Client: The target is an ABM domain-containing protein, with this sequence: MIIIHATFHVNSAEQDTFLEEIQPLIAASRAESGNVFYGLQKDTEKENVYTMVEVWQDIQAVASHNSSEHFTSFSAKAKELLTEPLDVKIFEGQQLNK

The starting nanobody is: EVQLVESGGRLVRTGGSLRLSCAASGFTVETAFMGWFRQAPGKEREVVAAILPVAGPTWHADFVKGRFTISRDNAKNTVYLQMNSLKPEDTAVYYCAARVKLPGKKPRDYWGQGTQVTVSS

Modelled complex:
């Protein structure tokens, strides 16, 4: 499985817009056949910081996600909503518990 | 027109190093999911390494971790595979690949012609 943490540093003036604009991305990403998990998390210690936690079946599923309309459309908008470039970390592993 | 042109494959000795290059045209490498694949005789093609669009985090298959490194030079529109500590089992044709989403079009996969890497004992 591939695990992704994508961290958004959102402009304080754009919080509501960010949360509205990201909902279609979340819904469409969860509908992808290779998606195991896709959920936006808010940092409890940093007011304007969110992390998308993603789990994908394999790296090919990530390739399909990164080329999707819902991803590319949101990524184009995100430049105007963020104060820093998107921070993306990628991991590979398996869920040990069933 | 999207094109990927690999170069750098050759014969090297076990323990040697080699850098593969993939020059891209028709799209910007920063916007695409880019990868290196390999296919040994009688085996299925397998993904070796990938670099994600924009932020550019990299992923490497376990069988090459610590030895191979994918990188991207956006100014040259080129992706590289640095291969160190080469083993005979690394002998394969290496392919550069991209999954490209052009505006108003469906995503498509593009492949280079491949470059042969041969690792001798």
């Amino acid at each position: 499985m591939i695990i992704i943490h994508a961290t958004f540093h959102v402009n304080s003036a754009e919080q509501d817009t960010f949360l509205e604009e990201i909902q279609p991305l979340i819904a469409a990403s969860r509908a992808e056949s290779g998606n195991v998990f896709y959920g936006l998390q808010k940092d409890t210690e940093k007011e304007n910081v969110y992390t998308m936690v993603e789990v994908w079946q394999d790296i090919q599923a990530v390739a399909s996600h990164n080329s999707s309309e819902h991803f590319t459309s949101f990524s184009a908008k995100a430049k105007e909503l963020l104060t820093e470039p998107l921070d993306v970390k990628i991991f590979e592993g398996q869920q040990l518990n069933k | 027109e999207v094109q990927l042109v690999e170069s750098g494959g050759r014969l090297v000795r076990t323990g040697g190093s080699l850098r593969l290059s993939c020059a891209a045209s028709g799209f910007t490498v920063e916007t695409a999911f880019m990868g290196w694949f390999r296919q040994a005789p009688g085996k299925e093609r397998e993904v070796v390494a990938a670099i994600l669009p924009v932020a550019g985090p990299t992923w490497h298959a376990d069988f090459v971790k610590g030895r191979f490194t994918i990188s991207r030079d956006n100014a040259k529109n080129t992706v590289y595979l640095q291969m160190n500590s080469l083993k005979p089992e690394d002998t394969a044709v290496y392919y550069c690949a991209a999954r490209v989403k052009l505006p108003g079009k469906k995503p498509r996969d593009y492949w280079g012609q491949g470059t042969q890497v041969t690792v001798s004992s």

Consultant: All structures and outcomes here are computed rather than measured, with each effect reflecting how a predicted interface is rated.

Client: The first mutant changes the binder by A50→F and P53→R. How does it fare?

Consultant: It ranks worse than the start, which remains the working design. Both positions are in CDR2, where A50 lies against target I59 and P53 against target N66. The mutant has no reliable predicted placement. Large side chains may not fit where these compact ones sit, but neither change can be blamed individually.

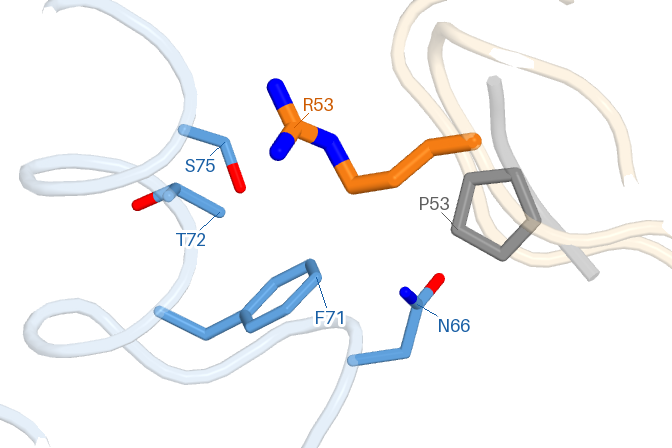
P53→R is shown near target N66, F71, T72 and S75, with the old side chain gray, the new one orange and the target's residues blue. Each close-up shows one of several predicted models, with close polar atoms joined by dashes; the description keeps to bonds found in a majority of the models.

Client: What about L52→F with W59→M?

Consultant: Computed binding goes down, so neither is kept. In CDR2, L52 touches target V62 and I90, while W59 rests on target I2, I59, I90 and E92 and hydrogen-bonds to that glutamate. Methionine cannot donate such a bond, and phenylalanine may be too bulky, though the mutant's contacts are too uncertain to confirm either idea.

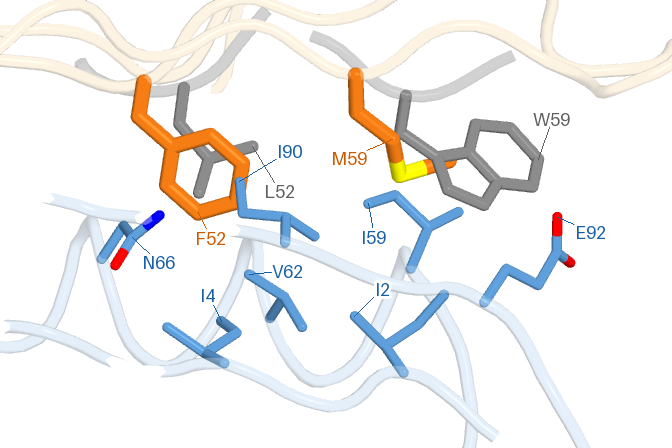
W59→M and L52→F appear with target I2, I4, I59, V62, N66, I90 and E92.

Client: And R99→E, in CDR3?

Consultant: That is expected to hurt, and R99 stays. The arginine lies along target A63 and S67 and hydrogen-bonds to S64. With glutamate, the binder finds no convincing position. A shorter side chain of opposite charge probably cannot replace arginine's reach and hydrogen-bond donors along this helical surface.

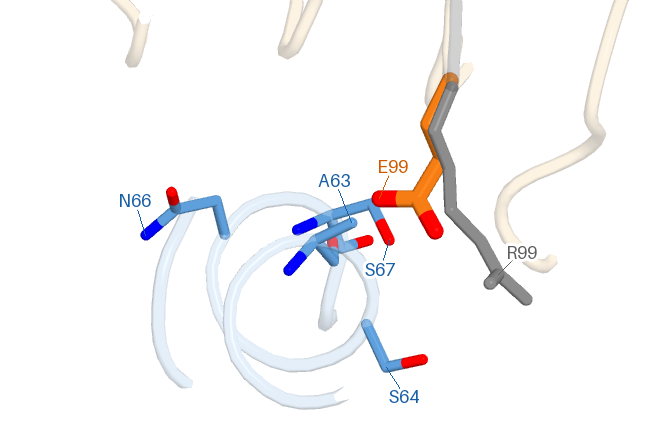
R99→E is overlaid on the earlier design's pose, beside target A63, S64, N66 and S67.

Client: Suppose R99→E comes together with L52→I?

Consultant: The pair also ranks worse than the working design and is dropped. Isoleucine is as hydrophobic as leucine but branches nearer the backbone, which could alter the fit against target V62 and I90. No dependable arrangement emerges, and since R99→E is unfavorable alone, this says little about isoleucine.

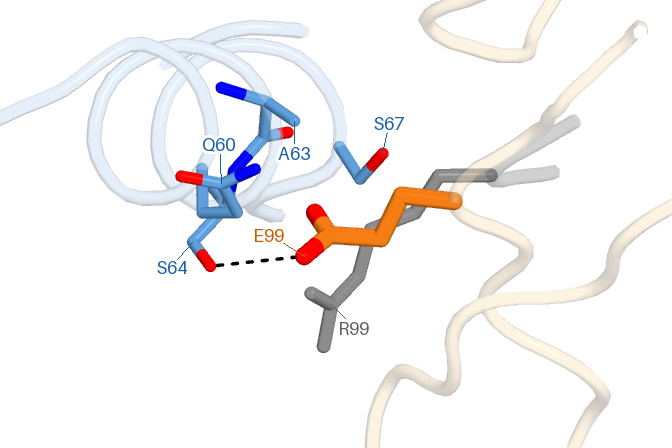
R99→E is drawn with target Q60, A63, S64 and S67.

Client: What do P57→A and K101→R do?

Consultant: The modelled interface improves, and both enter the working design. In CDR2, A57 touches target V88 just as proline does. In CDR3, K101 offers only a salt bridge to target E69. R101 retains it, lies against target S68, E69 and T72, and hydrogen-bonds to the backbone of S67. Arginine's broad, donor-rich tip is a plausible source of the gain, although the changes are not separated.

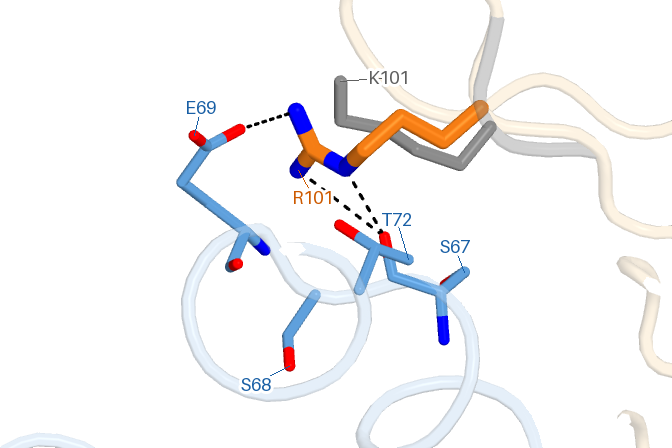
K101→R is shown among target S67, S68, E69 and T72.

Client: From there, how does R99→H rank?

Consultant: Far worse, so arginine is retained. R99 still touches target A63 and S67 and bonds to S64, whereas the histidine mutant cannot be placed reliably. Like glutamate, histidine is shorter than arginine, and it is usually uncharged, suggesting that this position needs length, positive charge or both.

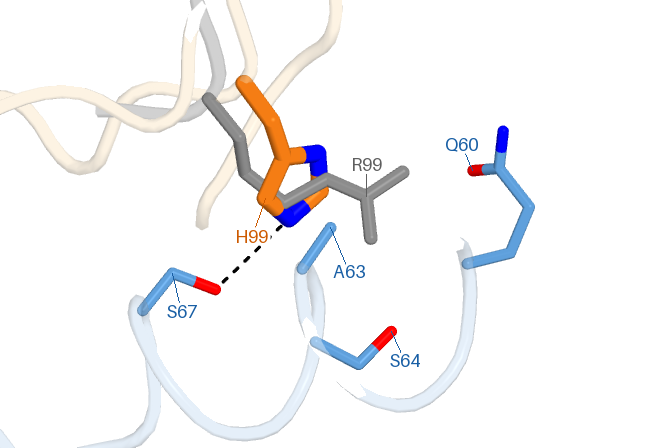
R99→H appears beside target Q60, A63, S64 and S67.

Client: What about T31→N, in CDR1?

Consultant: Computed binding stays about level, and the working design keeps T31. Neither threonine nor asparagine makes a consistent contact with the target, so exchanging these small polar residues presumably leaves the interface undisturbed.

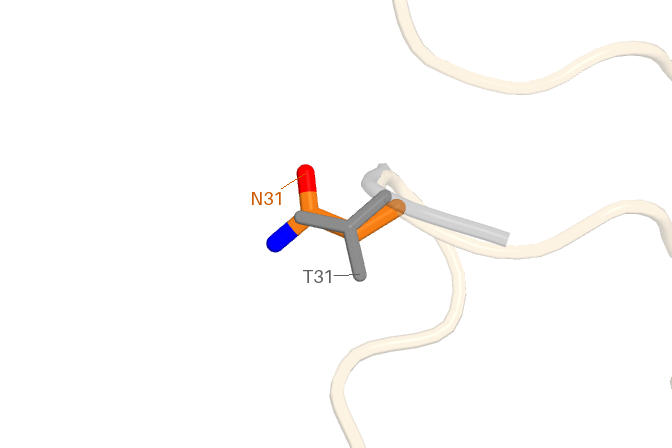
T31→N is shown with no target residue near enough to draw.

Client: And P53→H?

Consultant: This mutant is predicted to bind far more weakly and is set aside. Proline rests against target N66, but with histidine there is no trustworthy picture of the complex. Proline is compact and restricts the backbone, so replacing it may crowd the target or loosen the shape of CDR2.

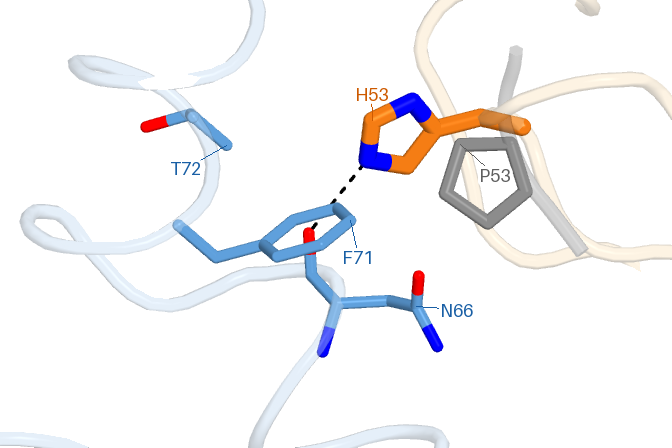
P53→H is drawn near target N66, F71 and T72.

Client: How does F33→Y with L52→S turn out?

Consultant: The modelled interface deteriorates sharply, and neither carries forward. F33, in CDR1, covers target I59, V62 and A63, and L52 also meets target V62. Both changes bring hydroxyl groups to a nonpolar patch, and serine gives up much of leucine's bulk. That could explain the loss, but the mutant's placement is unresolved, as is each change's share.

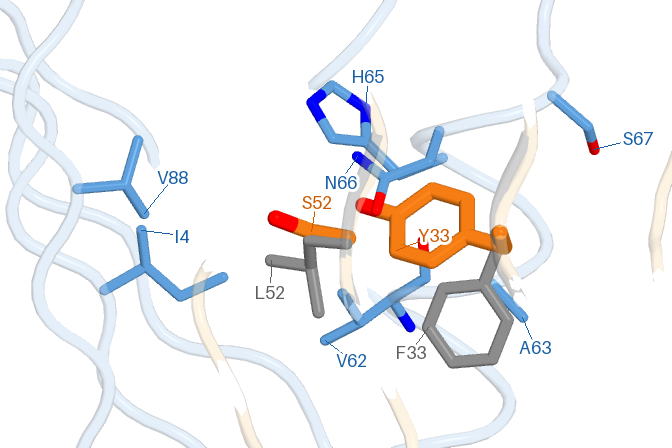
F33→Y and L52→S are overlaid on the earlier pose, with target I4, V62, A63, H65, N66, S67 and V88.

Client: What happens with A55→K and R101→K?

Consultant: Computed binding drops a long way, so the working design stands. A55, in CDR2, sits against target V88, and R101 engages target S67, S68, E69 and T72. Neither lysine can be assigned dependable contacts. Since the starting design accommodates K101, a long, charged residue beside the target's nonpolar V88 is suspect, though that change is not isolated.

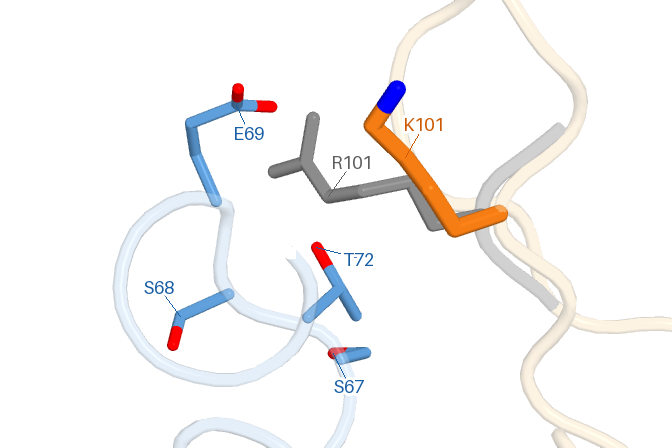
R101→K is laid onto the earlier pose beside target S67, S68, E69 and T72.

Client: What does W59→Y do?

Consultant: It ranks about the same, and W59 remains. Tyrosine reproduces tryptophan's contacts with target I2, I59, I90 and E92, including the hydrogen bond to E92. Either residue seems to supply what this spot favors: an aromatic face for the isoleucines and a donor for the glutamate.

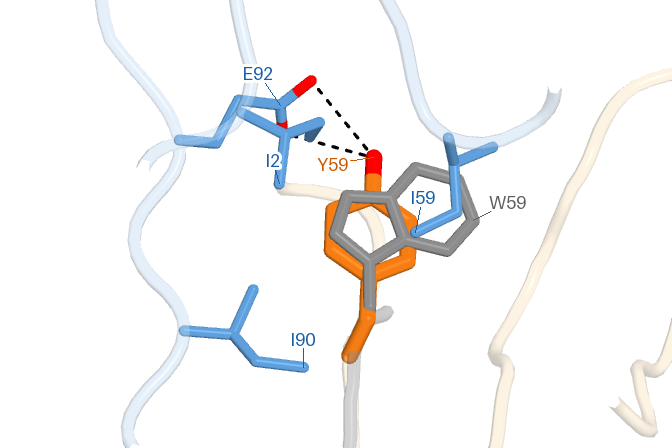
W59→Y is shown against target I2, I59, I90 and E92.

Client: And F33→L?

Consultant: That is expected to hurt a great deal, so F33 is kept. Its ring spans target I59, V62 and A63, while the leucine mutant settles into no clear binding position. Hydrophobicity alone appears insufficient here, and the broad, flat ring probably matters.

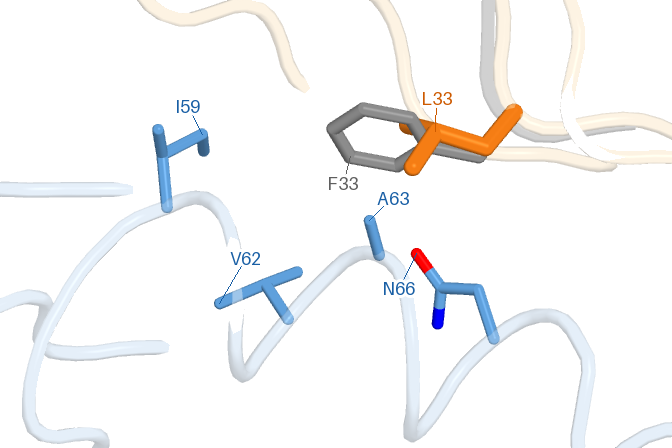
F33→L is overlaid on the earlier pose, near target I59, V62, A63 and N66.

Client: How about A50→V?

Consultant: Predicted binding is essentially unchanged, and alanine stays. Both residues touch target I59. There appears to be room for a slightly larger nonpolar side chain, but valine reaches no new partner.

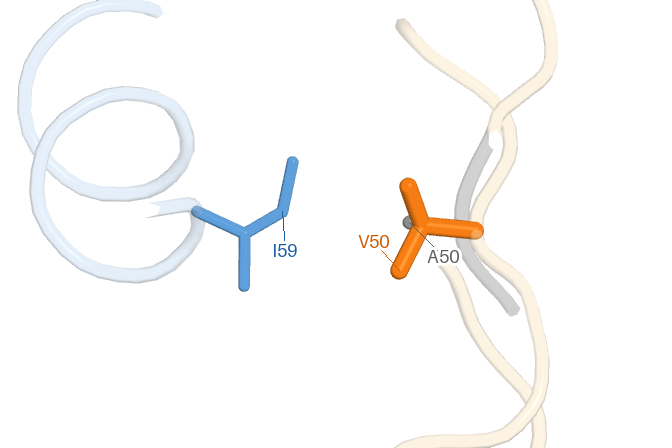
A50→V appears next to target I59.

Client: What comes of L52→V with R101→Y?

Consultant: The mutant ranks far worse and is discarded. Valine has less reach than L52 toward target V62. Tyrosine cannot form R101's salt bridge to target E69 and may not match its bond to the target's S67 backbone. These are inferences from the old contacts, because the new arrangement is uncertain, and either change could be responsible.

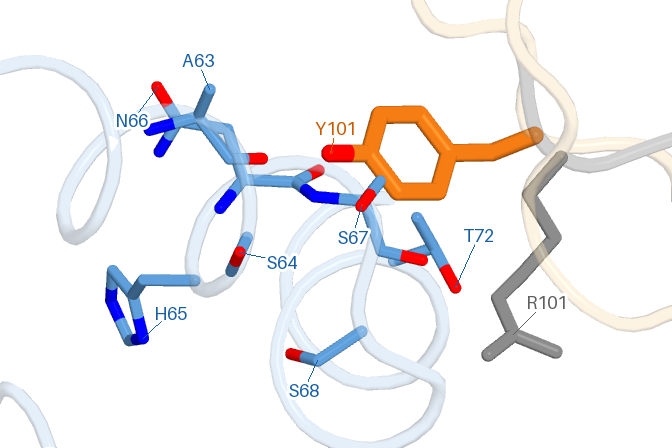
R101→Y is laid onto the earlier pose, with target A63 through S68 and T72.

Client: What is the effect of P53→Y?

Consultant: Computed binding goes down, so proline stays. Tyrosine touches target F71 in place of N66, and elsewhere binder F33 loses contact with target V62. Accommodating the ring may shift the binder on the hydrophobic patch. Together with the histidine and arginine mutants, this suggests that proline's small size or rigidity is useful.

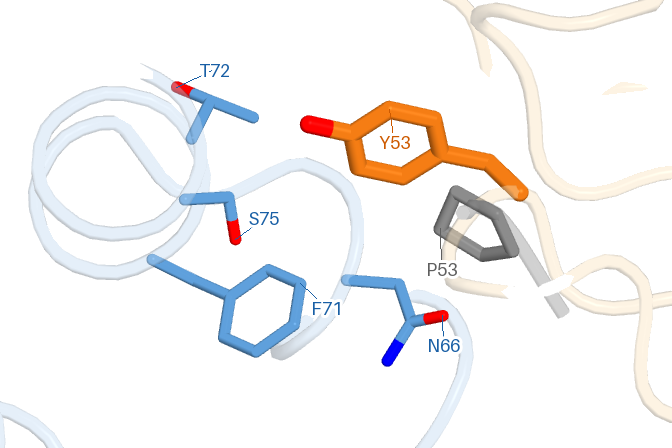
P53→Y is drawn with target N66, F71, T72 and S75.

Client: And D109→W, in CDR3?

Consultant: It is predicted to bind more tightly and becomes the working design. Aspartate has no consistent partner on the target, whereas tryptophan lies against target A63, which binder F33 and R99 also touch in the preceding design. The large ring probably extends the nonpolar contact over this helix. Binder R101 loses its salt bridge to target E69, so that pairing appears dispensable here.

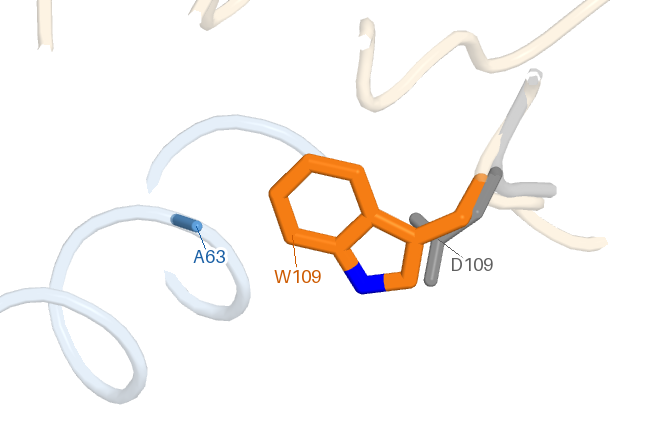
D109→W is shown beside target A63.

Client: How does F33→Y do on its own?

Consultant: The modelled interface deteriorates, and phenylalanine is retained. Tyrosine keeps the contacts with target I59 and A63 but loses the one with V62. Its hydroxyl may be awkward to bury, nudging the ring out of position.

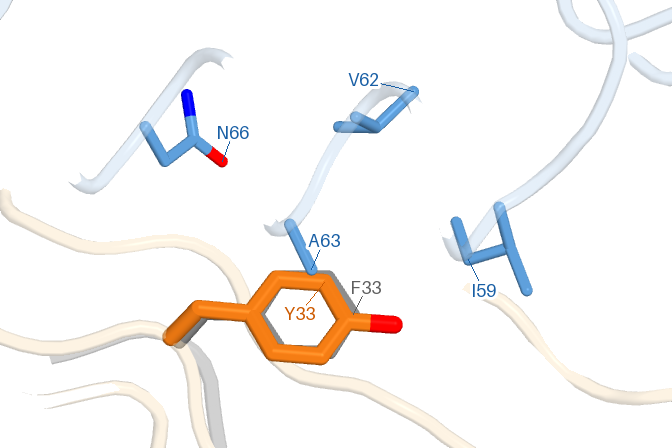
F33→Y appears with target I59, V62, A63 and N66.

Client: What about V100→L, in CDR3?

Consultant: This ranks better, and L100 joins the working design. Valine makes no persistent target contact, and leucine only grazes target S67. Elsewhere, the binder's framework residue K65 gains a salt bridge to target E92. A subtle shift in the loop or the binder's orientation is possible, but the local contacts do not explain the gain.

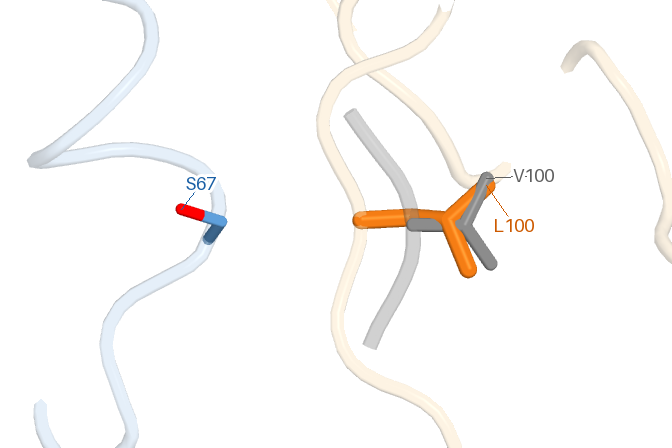
V100→L is drawn near target S67.

Client: And L52→M?

Consultant: The mutant is predicted to bind more weakly, so L52 stays. Leucine touches target V62 and I90. Methionine keeps target V62 and reaches I4 and V88, but gives up I90. Leucine's branched shape may fit this hollow better than a flexible chain, even one that finds new neighbors.

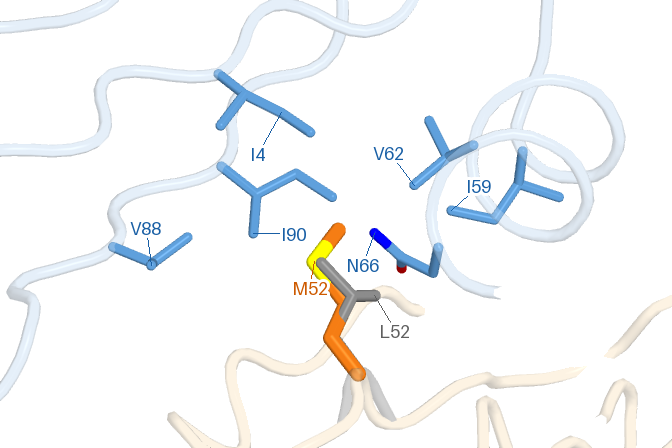
L52→M is shown among target I4, I59, V62, N66, V88 and I90.

Client: Which design comes out best overall?

Consultant: The one carrying P57→A, V100→L, K101→R and D109→W. It ranks far better than the start, and its interface is predicted with confidence. Its sequence is: EVQLVESGGRLVRTGGSLRLSCAASGFTVETAFMGWFRQAPGKEREVVAAILPVAGATWHADFVKGRFTISRDNAKNTVYLQMNSLKPEDTAVYYCAARLRLPGKKPRWYWGQGTQVTVSS

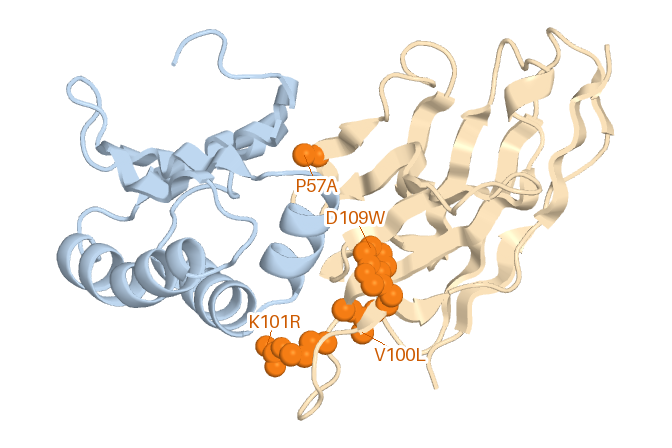
The whole final complex has the target in pale blue, the binder in pale orange and the side chains that differ from the start as orange spheres.

Client: So what does this target want from a binder?

Consultant: The predictions favor closely fitted nonpolar side chains over the target's helical I59, V62 and A63 and its strand residues I2, V88 and I90. On the binder, that means phenylalanine at 33, leucine at 52, alanine or valine at 50, and compact residues at 55 and 57. Position 59 suits an aromatic donor, tryptophan or tyrosine, that can bond to target E92, and tryptophan at 109 adds cover over target A63.

Along the target's more polar stretch, the predictions favor binder P53 against N66, and arginines at binder positions 99 and 101. In the final model, R99 hydrogen-bonds to target S67, while R101 lies against target E69 and bonds to T72. Leucine at binder position 100 is also preferred, perhaps indirectly.

They disfavor replacing the binder's F33 even with leucine or tyrosine, exchanging L52 for methionine, putting an aromatic ring at 53, or shortening R99 to glutamate or histidine. Phenylalanine at 50, lysine at 55, methionine at 59, tyrosine at 101 and the other replacements at 52 also look risky, though that evidence comes only from paired changes.